# A nanobody interface with Arabidopsis PMI1

The starting design was a 120-residue nanobody that sat along a strand and a neighbouring loop of its target, PLASTID MOVEMENT IMPAIRED 1 (PMI1) from Arabidopsis thaliana. All structures and binding effects described here were predicted by computation, and none was measured.

Target sequence: LVRIGMQKLSCLLSVEVVAAQNLPASMNGLRLGVCVRKKETKDGAVQTMPCRVSQGSADFEETLFIKCHVYYSPANGKGSPAKFEARPFLFYLFAVDAKELEFGRHVVDLSELIQESVEKMNYEGARVRQWDMNWGLSGKAKGGELALKLGFQI

Starting nanobody: EVQLVESGGGLVQPGGSLRLSCAASGFTISSNYEIGWVRRAPGKGEELVAQISGSGERYSYANSVSGRFTISADISKNTAYLQMNSLRVEDTAVYYCARISYSEVSEDYWGQGTLVTVSS

Here is the predicted structure of the unmutated complex.
Amino acid sequence: LVRIGMQKLSCLLSVEVVAAQNLPASMNGLRLGVCVRKKETKDGAVQTMPCRVSQGSADFEETLFIKCHVYYSPANGKGSPAKFEARPFLFYLFAVDAKELEFGRHVVDLSELIQESVEKMNYEGARVRQWDMNWGLSGKAKGGELALKLGFQI
Amino acid sequence: EVQLVESGGGLVQPGGSLRLSCAASGFTISSNYEIGWVRRAPGKGEELVAQISGSGERYSYANSVSGRFTISADISKNTAYLQMNSLRVEDTAVYYCARISYSEVSEDYWGQGTLVTVSS
Repeated sequence: LVRIGMQKLSCLLSVEVVAAQNLPASMNGLRLGVCVRKKETKDGAVQTMPCRVSQGSADFEETLFIKCHVYYSPANGKGSPAKFEARPFLFYLFAVDAKELEFGRHVVDLSELIQESVEKMNYEGARVRQWDMNWGLSGKAKGGELALKLGFQI
Repeated sequence: EVQLVESGGGLVQPGGSLRLSCAASGFTISSNYEIGWVRRAPGKGEELVAQISGSGERYSYANSVSGRFTISADISKNTAYLQMNSLRVEDTAVYYCARISYSEVSEDYWGQGTLVTVSS
């Protein structure tokens, strides 16, 4: 769709995938990955390399980078703030050798991160903002958590 | 059929730079494949280094090399590269280029490796 009256913002989303932790013993030996992709178009996917679960943990220690765009309507100077179009990304843990297993899905809307960052942005130039995430897992991984650090750069 | 041939290894001092190349054949580097670099130090297991989509729009690095190494691809030459800057002794390893698939339909393919030695 054409976005009449909107401007295009080029962004780099960074996702530091730290670890999946506190996993049940039944998951030891599984090879896990973490996938990040655009939710609405299902493209732009990137995945970590497989990481084998040992002693209830898969220590990924890998940072994923995704180039993307966010459309926005600029602030108009009459009290209307800049308005960013939704840009949801889907995050999920998966088992490489057991694709039927589901561990939950999480959505982060990049537009909301940008809005928060704009409101607090330092005038000395673009700065990367970081959000630490610990997400509870579900299904076979119930009781475990996925630790991530999110950021973006313009 | 699928082949990956690494080159560009050698001896370098700490703080130096090297550029590794991976010439692919038997397939075309495109948006549907991840091309990566994995390293193995003498007497140690495999360590992920970096990976990139064929389009170059998605990529990743091991935290141990982030900020020092840059992965890229040149579709016109069907070649992937790893630029290694600020090299450290612990980067000493045989570096393998790999085409990586997480699907049952495709298998990972690896090259023969190229040795990088970082020593004063």

Numbering is sequential along each chain and follows no antibody scheme. Binder Glu57, Tyr59, Tyr61 and Asn63, running from CDR2 into the framework, paired backbone to backbone with target Lys67, Phe65, Thr63 and Glu61, respectively. Binder Gln51 and Arg58 in CDR2, Ile100 and Tyr102 in CDR3, and framework Leu48 met the target loop between Gly44 and Met49. Each design was compared with the incumbent, the best one up to that point.

## CDR2 against the strand and loop

E57Q, in CDR2, had a negative predicted effect, and the starting design remained the incumbent. Gln57 kept the backbone hydrogen bond with target Lys67 and also rested against that residue. Elsewhere, contacts shifted both ways: binder Val38 and Asn63 gained some, while binder Leu48 and Gln51 lost theirs with target Glu62, and binder Ile100 left target Met49. Removing a negative charge near a lysine may have mattered, but these shifts left the cause uncertain.

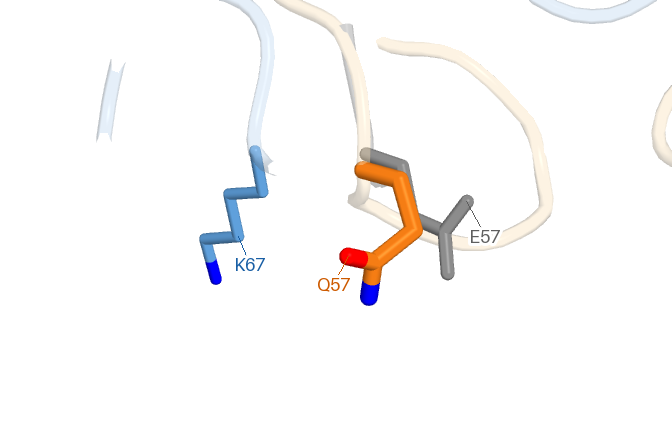
E57Q beside target Lys67, with the old side chain in gray, the new one in orange and the target in blue. Only one of the repeated predictions is pictured each time, with dashes for its possible hydrogen bonds; some don't hold up in repeat predictions, and the text doesn't count them.

With Q51V, also in CDR2, the modelled interface deteriorated sharply, and the mutation was dropped. Gln51 had hydrogen-bonded to target Glu62 and the backbone of target Gln47, linking strand and loop. The valine design could not be placed reliably on the target, plausibly because a short, nonpolar side chain can make neither bond.

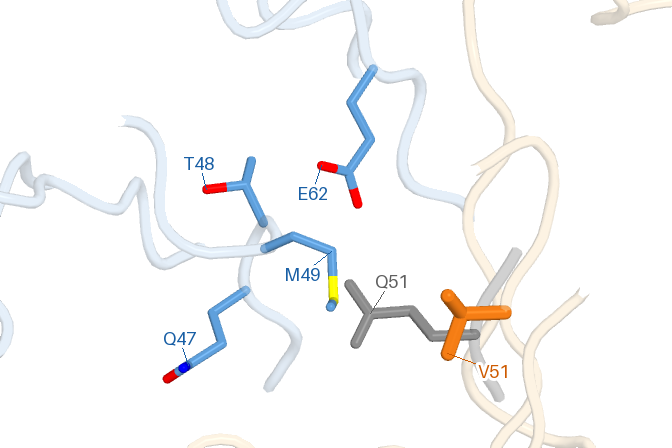
Q51V with target Gln47, Thr48, Met49 and Glu62.

The CDR2 pair Q51K+R58Y was expected to give a much stronger binder, and this design became the incumbent. Lys51 kept the bond to the target's Gln47 backbone and lay against Met49, without the former hydrogen bond to Glu62. Tyr58 retained contact with target Gly44 and Val46 and reached Ile66, giving up the arginine's bond to the Ala45 backbone. Binder Tyr59 and Asn63 also added contacts along the strand. A positive charge probably suited the neighbourhood of target Glu62, but neither mutation could be credited alone.

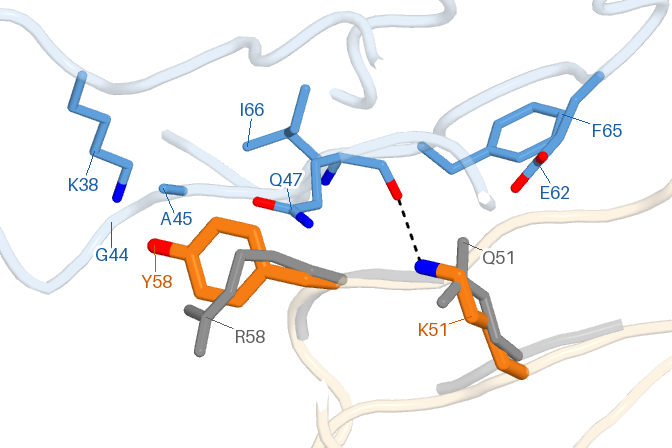
Q51K+R58Y among target residues including Gly44, Ala45, Gln47, Glu62 and Ile66.

The predicted effect of K51I was strongly negative, so Lys51 stayed. Whereas the lysine design had engaged target Gln47 and Met49, the isoleucine design yielded no trustworthy arrangement of the complex. Isoleucine, like valine, is nonpolar and branches close to the backbone. Together they suggested that this position needed a long side chain ending in a hydrogen-bond donor.

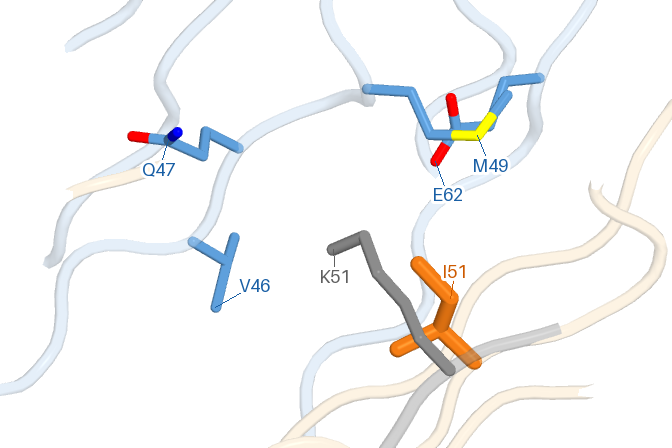
K51I with target Val46, Gln47, Met49 and Glu62.

## The CDRs around the rim

E34M, in CDR1, improved the modelled interface and was carried forward. Glu34 had made no consistent contact with the target, and Met34 only grazed target Val46, while binder Glu57 settled against target Lys67. So little new contact hardly explained the gain. One possibility was that a neutral side chain was easier than a carboxylate to shield from water beside the valine.

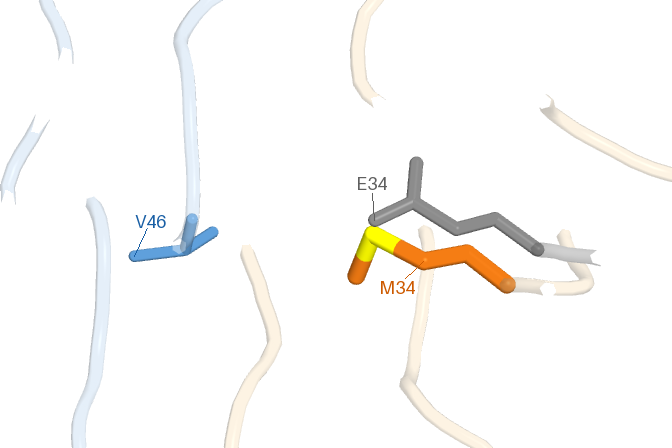
E34M near target Val46.

Back in CDR2, E57S had an essentially neutral predicted effect and was not kept. Serine preserved the backbone bond with target Lys67 but no longer leaned on that residue. Binder Met34 drew closer to target Val46, while binder Asn63 lost some contact with target Glu61 and Glu62. In this background, position 57 apparently did not require a negative charge.

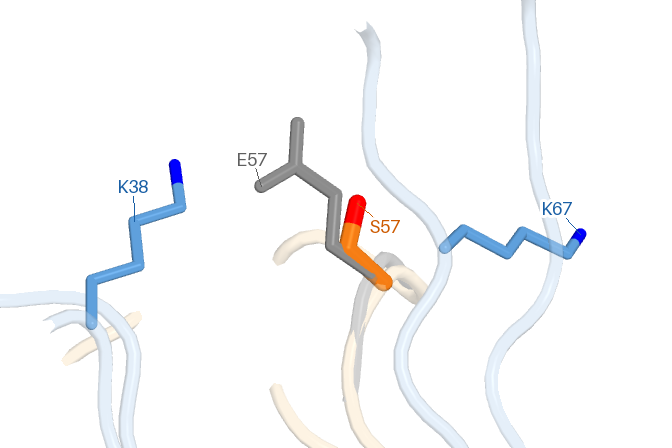
E57S with target Lys38 and Lys67.

The design carrying S103Y, in CDR3, was expected to bind about as well as the incumbent, which stayed. Ser103 had lacked a stable contact, and the tyrosine merely brushed target Gln47 and Lys99. Binder Tyr102 picked up target Ala45 and binder Glu107 reached target Met49, but binder Tyr58 lost target Val46. The large ring seemed to find little surface to cover.

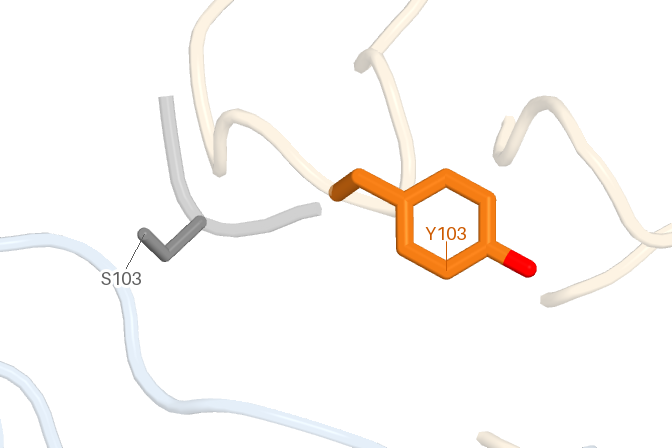
S103Y, with the old binder superimposed on the new pose and no target residue near enough to draw.

E57D left the modelled interface about as good as before, and Glu57 was retained. The shorter acid kept both the backbone bond and the packing with target Lys67, although binder Asn63 slipped away from target Glu62. Tolerance of aspartate and serine fitted a role played mostly by the backbone, leaving the earlier glutamine result unexplained.

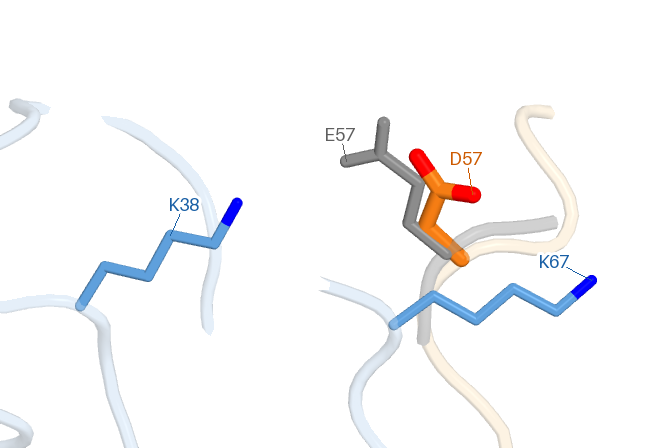
E57D with target Lys38 and Lys67.

For Y58Q, the predicted effect was slightly positive, and the design took over as incumbent. Tyr58 had by then covered target Gly44, Ala45, Val46 and Ile66, whereas Gln58 touched only Gly44 and Val46. The contacts did not account for the small gain, but the result suggested that an aromatic ring was unnecessary here.

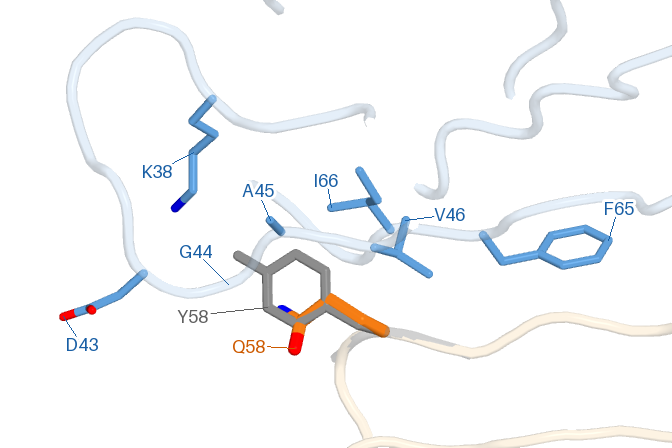
Y58Q among target residues including Gly44, Ala45, Val46 and Ile66.

## CDR3 near target Met49

I100W made no appreciable difference to predicted binding and was set aside. In the incumbent, Ile100 had no persistent target contact. Trp100 reached target Met49, but binder Lys51 lost its own contact with that methionine, and binder Tyr102 and Ser103 rearranged their hydrogen bonds to the target loops. The indole may simply have exchanged one set of interactions for another.

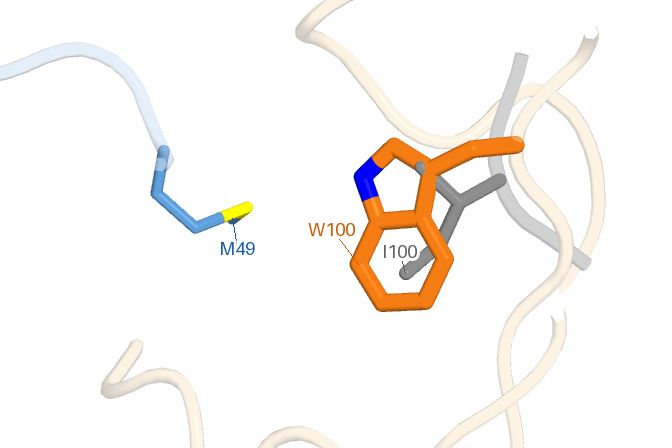
I100W beside target Met49.

With I100T, the nanobody was expected to be neither a stronger nor a weaker binder, so Ile100 remained. Threonine, like isoleucine, made no lasting contact. Binder Gln58 gained target Ile66, while binder Lys51 and Ser103 lost contacts with target Met49 and Lys99, respectively. Since a large aromatic and a small polar residue both fitted, position 100 probably contributed little.

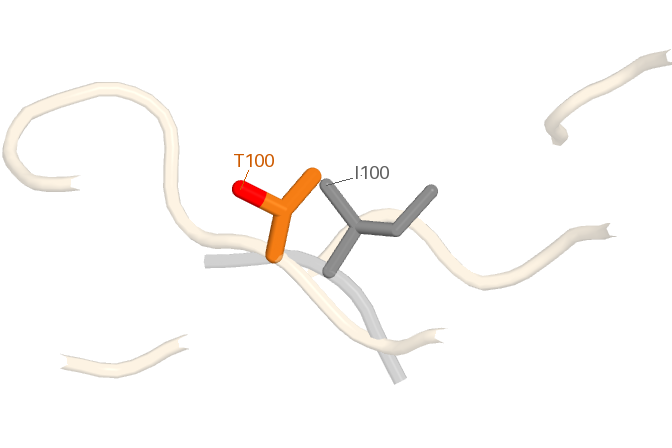
I100T, with no target residue close enough to be shown.

## The paired strand and its flanks

Y59V, in CDR2, was expected to produce a much weaker binder and was not adopted. Tyr59 had lain across target Leu12 and Phe65. Valine kept the backbone bond and packing with Phe65 but did not reach Leu12. Binder Glu57 also lost its hold on target Lys67, and binder Leu48 left target Glu62. New contacts, including a salt bridge from binder Glu104 to target Arg31, did not compensate. The tyrosine had probably both covered a hydrophobic patch and steadied the end of the strand pairing.

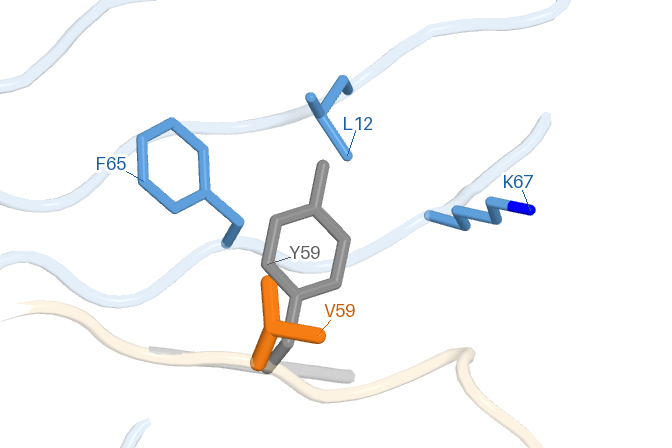
Y59V with target Leu12, Phe65 and Lys67.

Under Y59L+E104F, spanning CDR2 and CDR3, the modelled interface deteriorated slightly, and the incumbent stood. Leucine also held target Phe65 and missed Leu12, but the neighbouring pairing with Lys67 survived. Glu104 had only skimmed target Val96, whereas Phe104 rested on both Val96 and Lys99. Binder Tyr102 gained target Gln47 and Thr48, and binder Ser103 lost its bond to target Lys99. Leucine may have been a milder replacement than valine, or phenylalanine may have offset its cost; the two effects could not be separated.

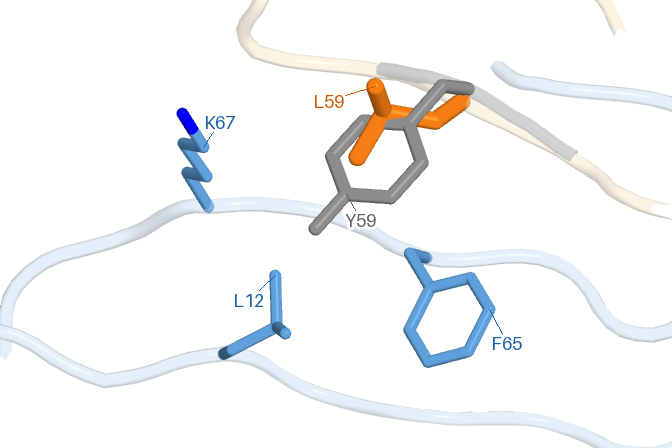
The Y59L mutation with target Leu12, Phe65 and Lys67.

G56Y, in CDR2, had a negligible predicted effect and was left out. Glycine and tyrosine alike made only glancing contact with target Lys67, so the added ring presumably found no partner. Binder Tyr102 gained contacts with target Gln47 and Lys99, while binder Lys51 parted from target Met49 and binder Ser103 from target Lys99.

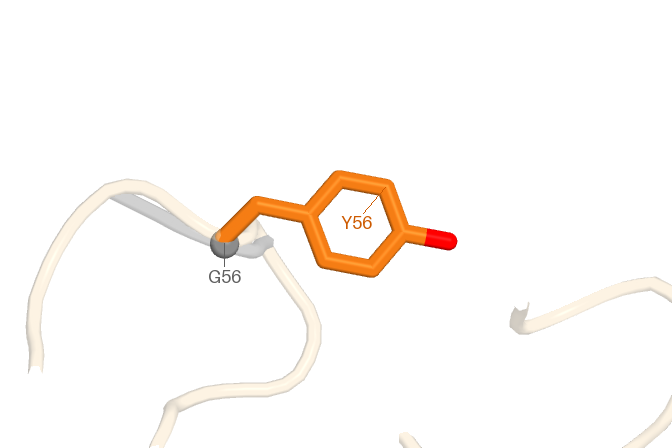
G56Y, with no target residue within drawing distance.

## The interface as a whole

The best design overall differed from the start by E34M+Q51K+R58Q. It was expected to be a much stronger binder than the starting nanobody, and its interface was predicted with confidence.

Final nanobody: EVQLVESGGGLVQPGGSLRLSCAASGFTISSNYMIGWVRRAPGKGEELVAKISGSGEQYSYANSVSGRFTISADISKNTAYLQMNSLRVEDTAVYYCARISYSEVSEDYWGQGTLVTVSS

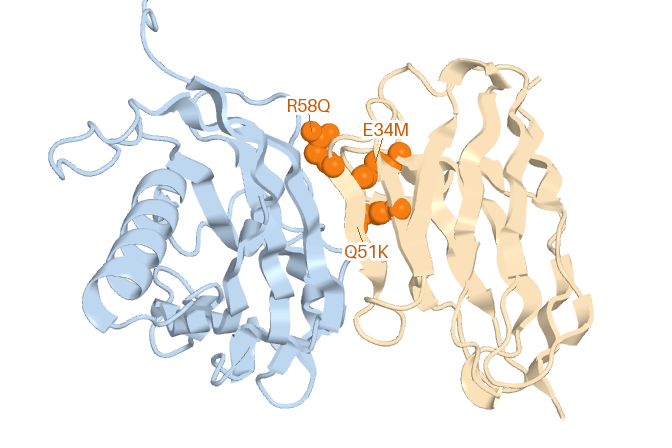
The whole final complex, with the target in pale blue, the binder in pale orange and the side chains changed from the start as orange spheres.

The predictions favored a binder that paired its backbone with the target strand from Glu61 to Lys67 and gripped the adjacent loop. At binder position 51, they favored a long hydrogen-bond donor: in the final model, Lys51 bonded to the target's Gln47 backbone, lay against Met49 and formed a salt bridge with Glu62. At position 59, they preferred tyrosine, large enough to span target Leu12 and Phe65. Binder Leu48, Ser60, Tyr61 and Asn63 supplied further packing and hydrogen bonds, though none was varied.

Around this core, the predictions preferred methionine to glutamate at binder position 34 and, narrowly, glutamine to tyrosine at 58. Position 57 accepted glutamate, aspartate or serine, although glutamine fared worse in the starting background. Extra aromatic bulk at 56, 100 or 103 brought no predicted benefit. The changes most clearly disfavored were nonpolar, beta-branched side chains at the core: valine or isoleucine at 51, and valine at 59.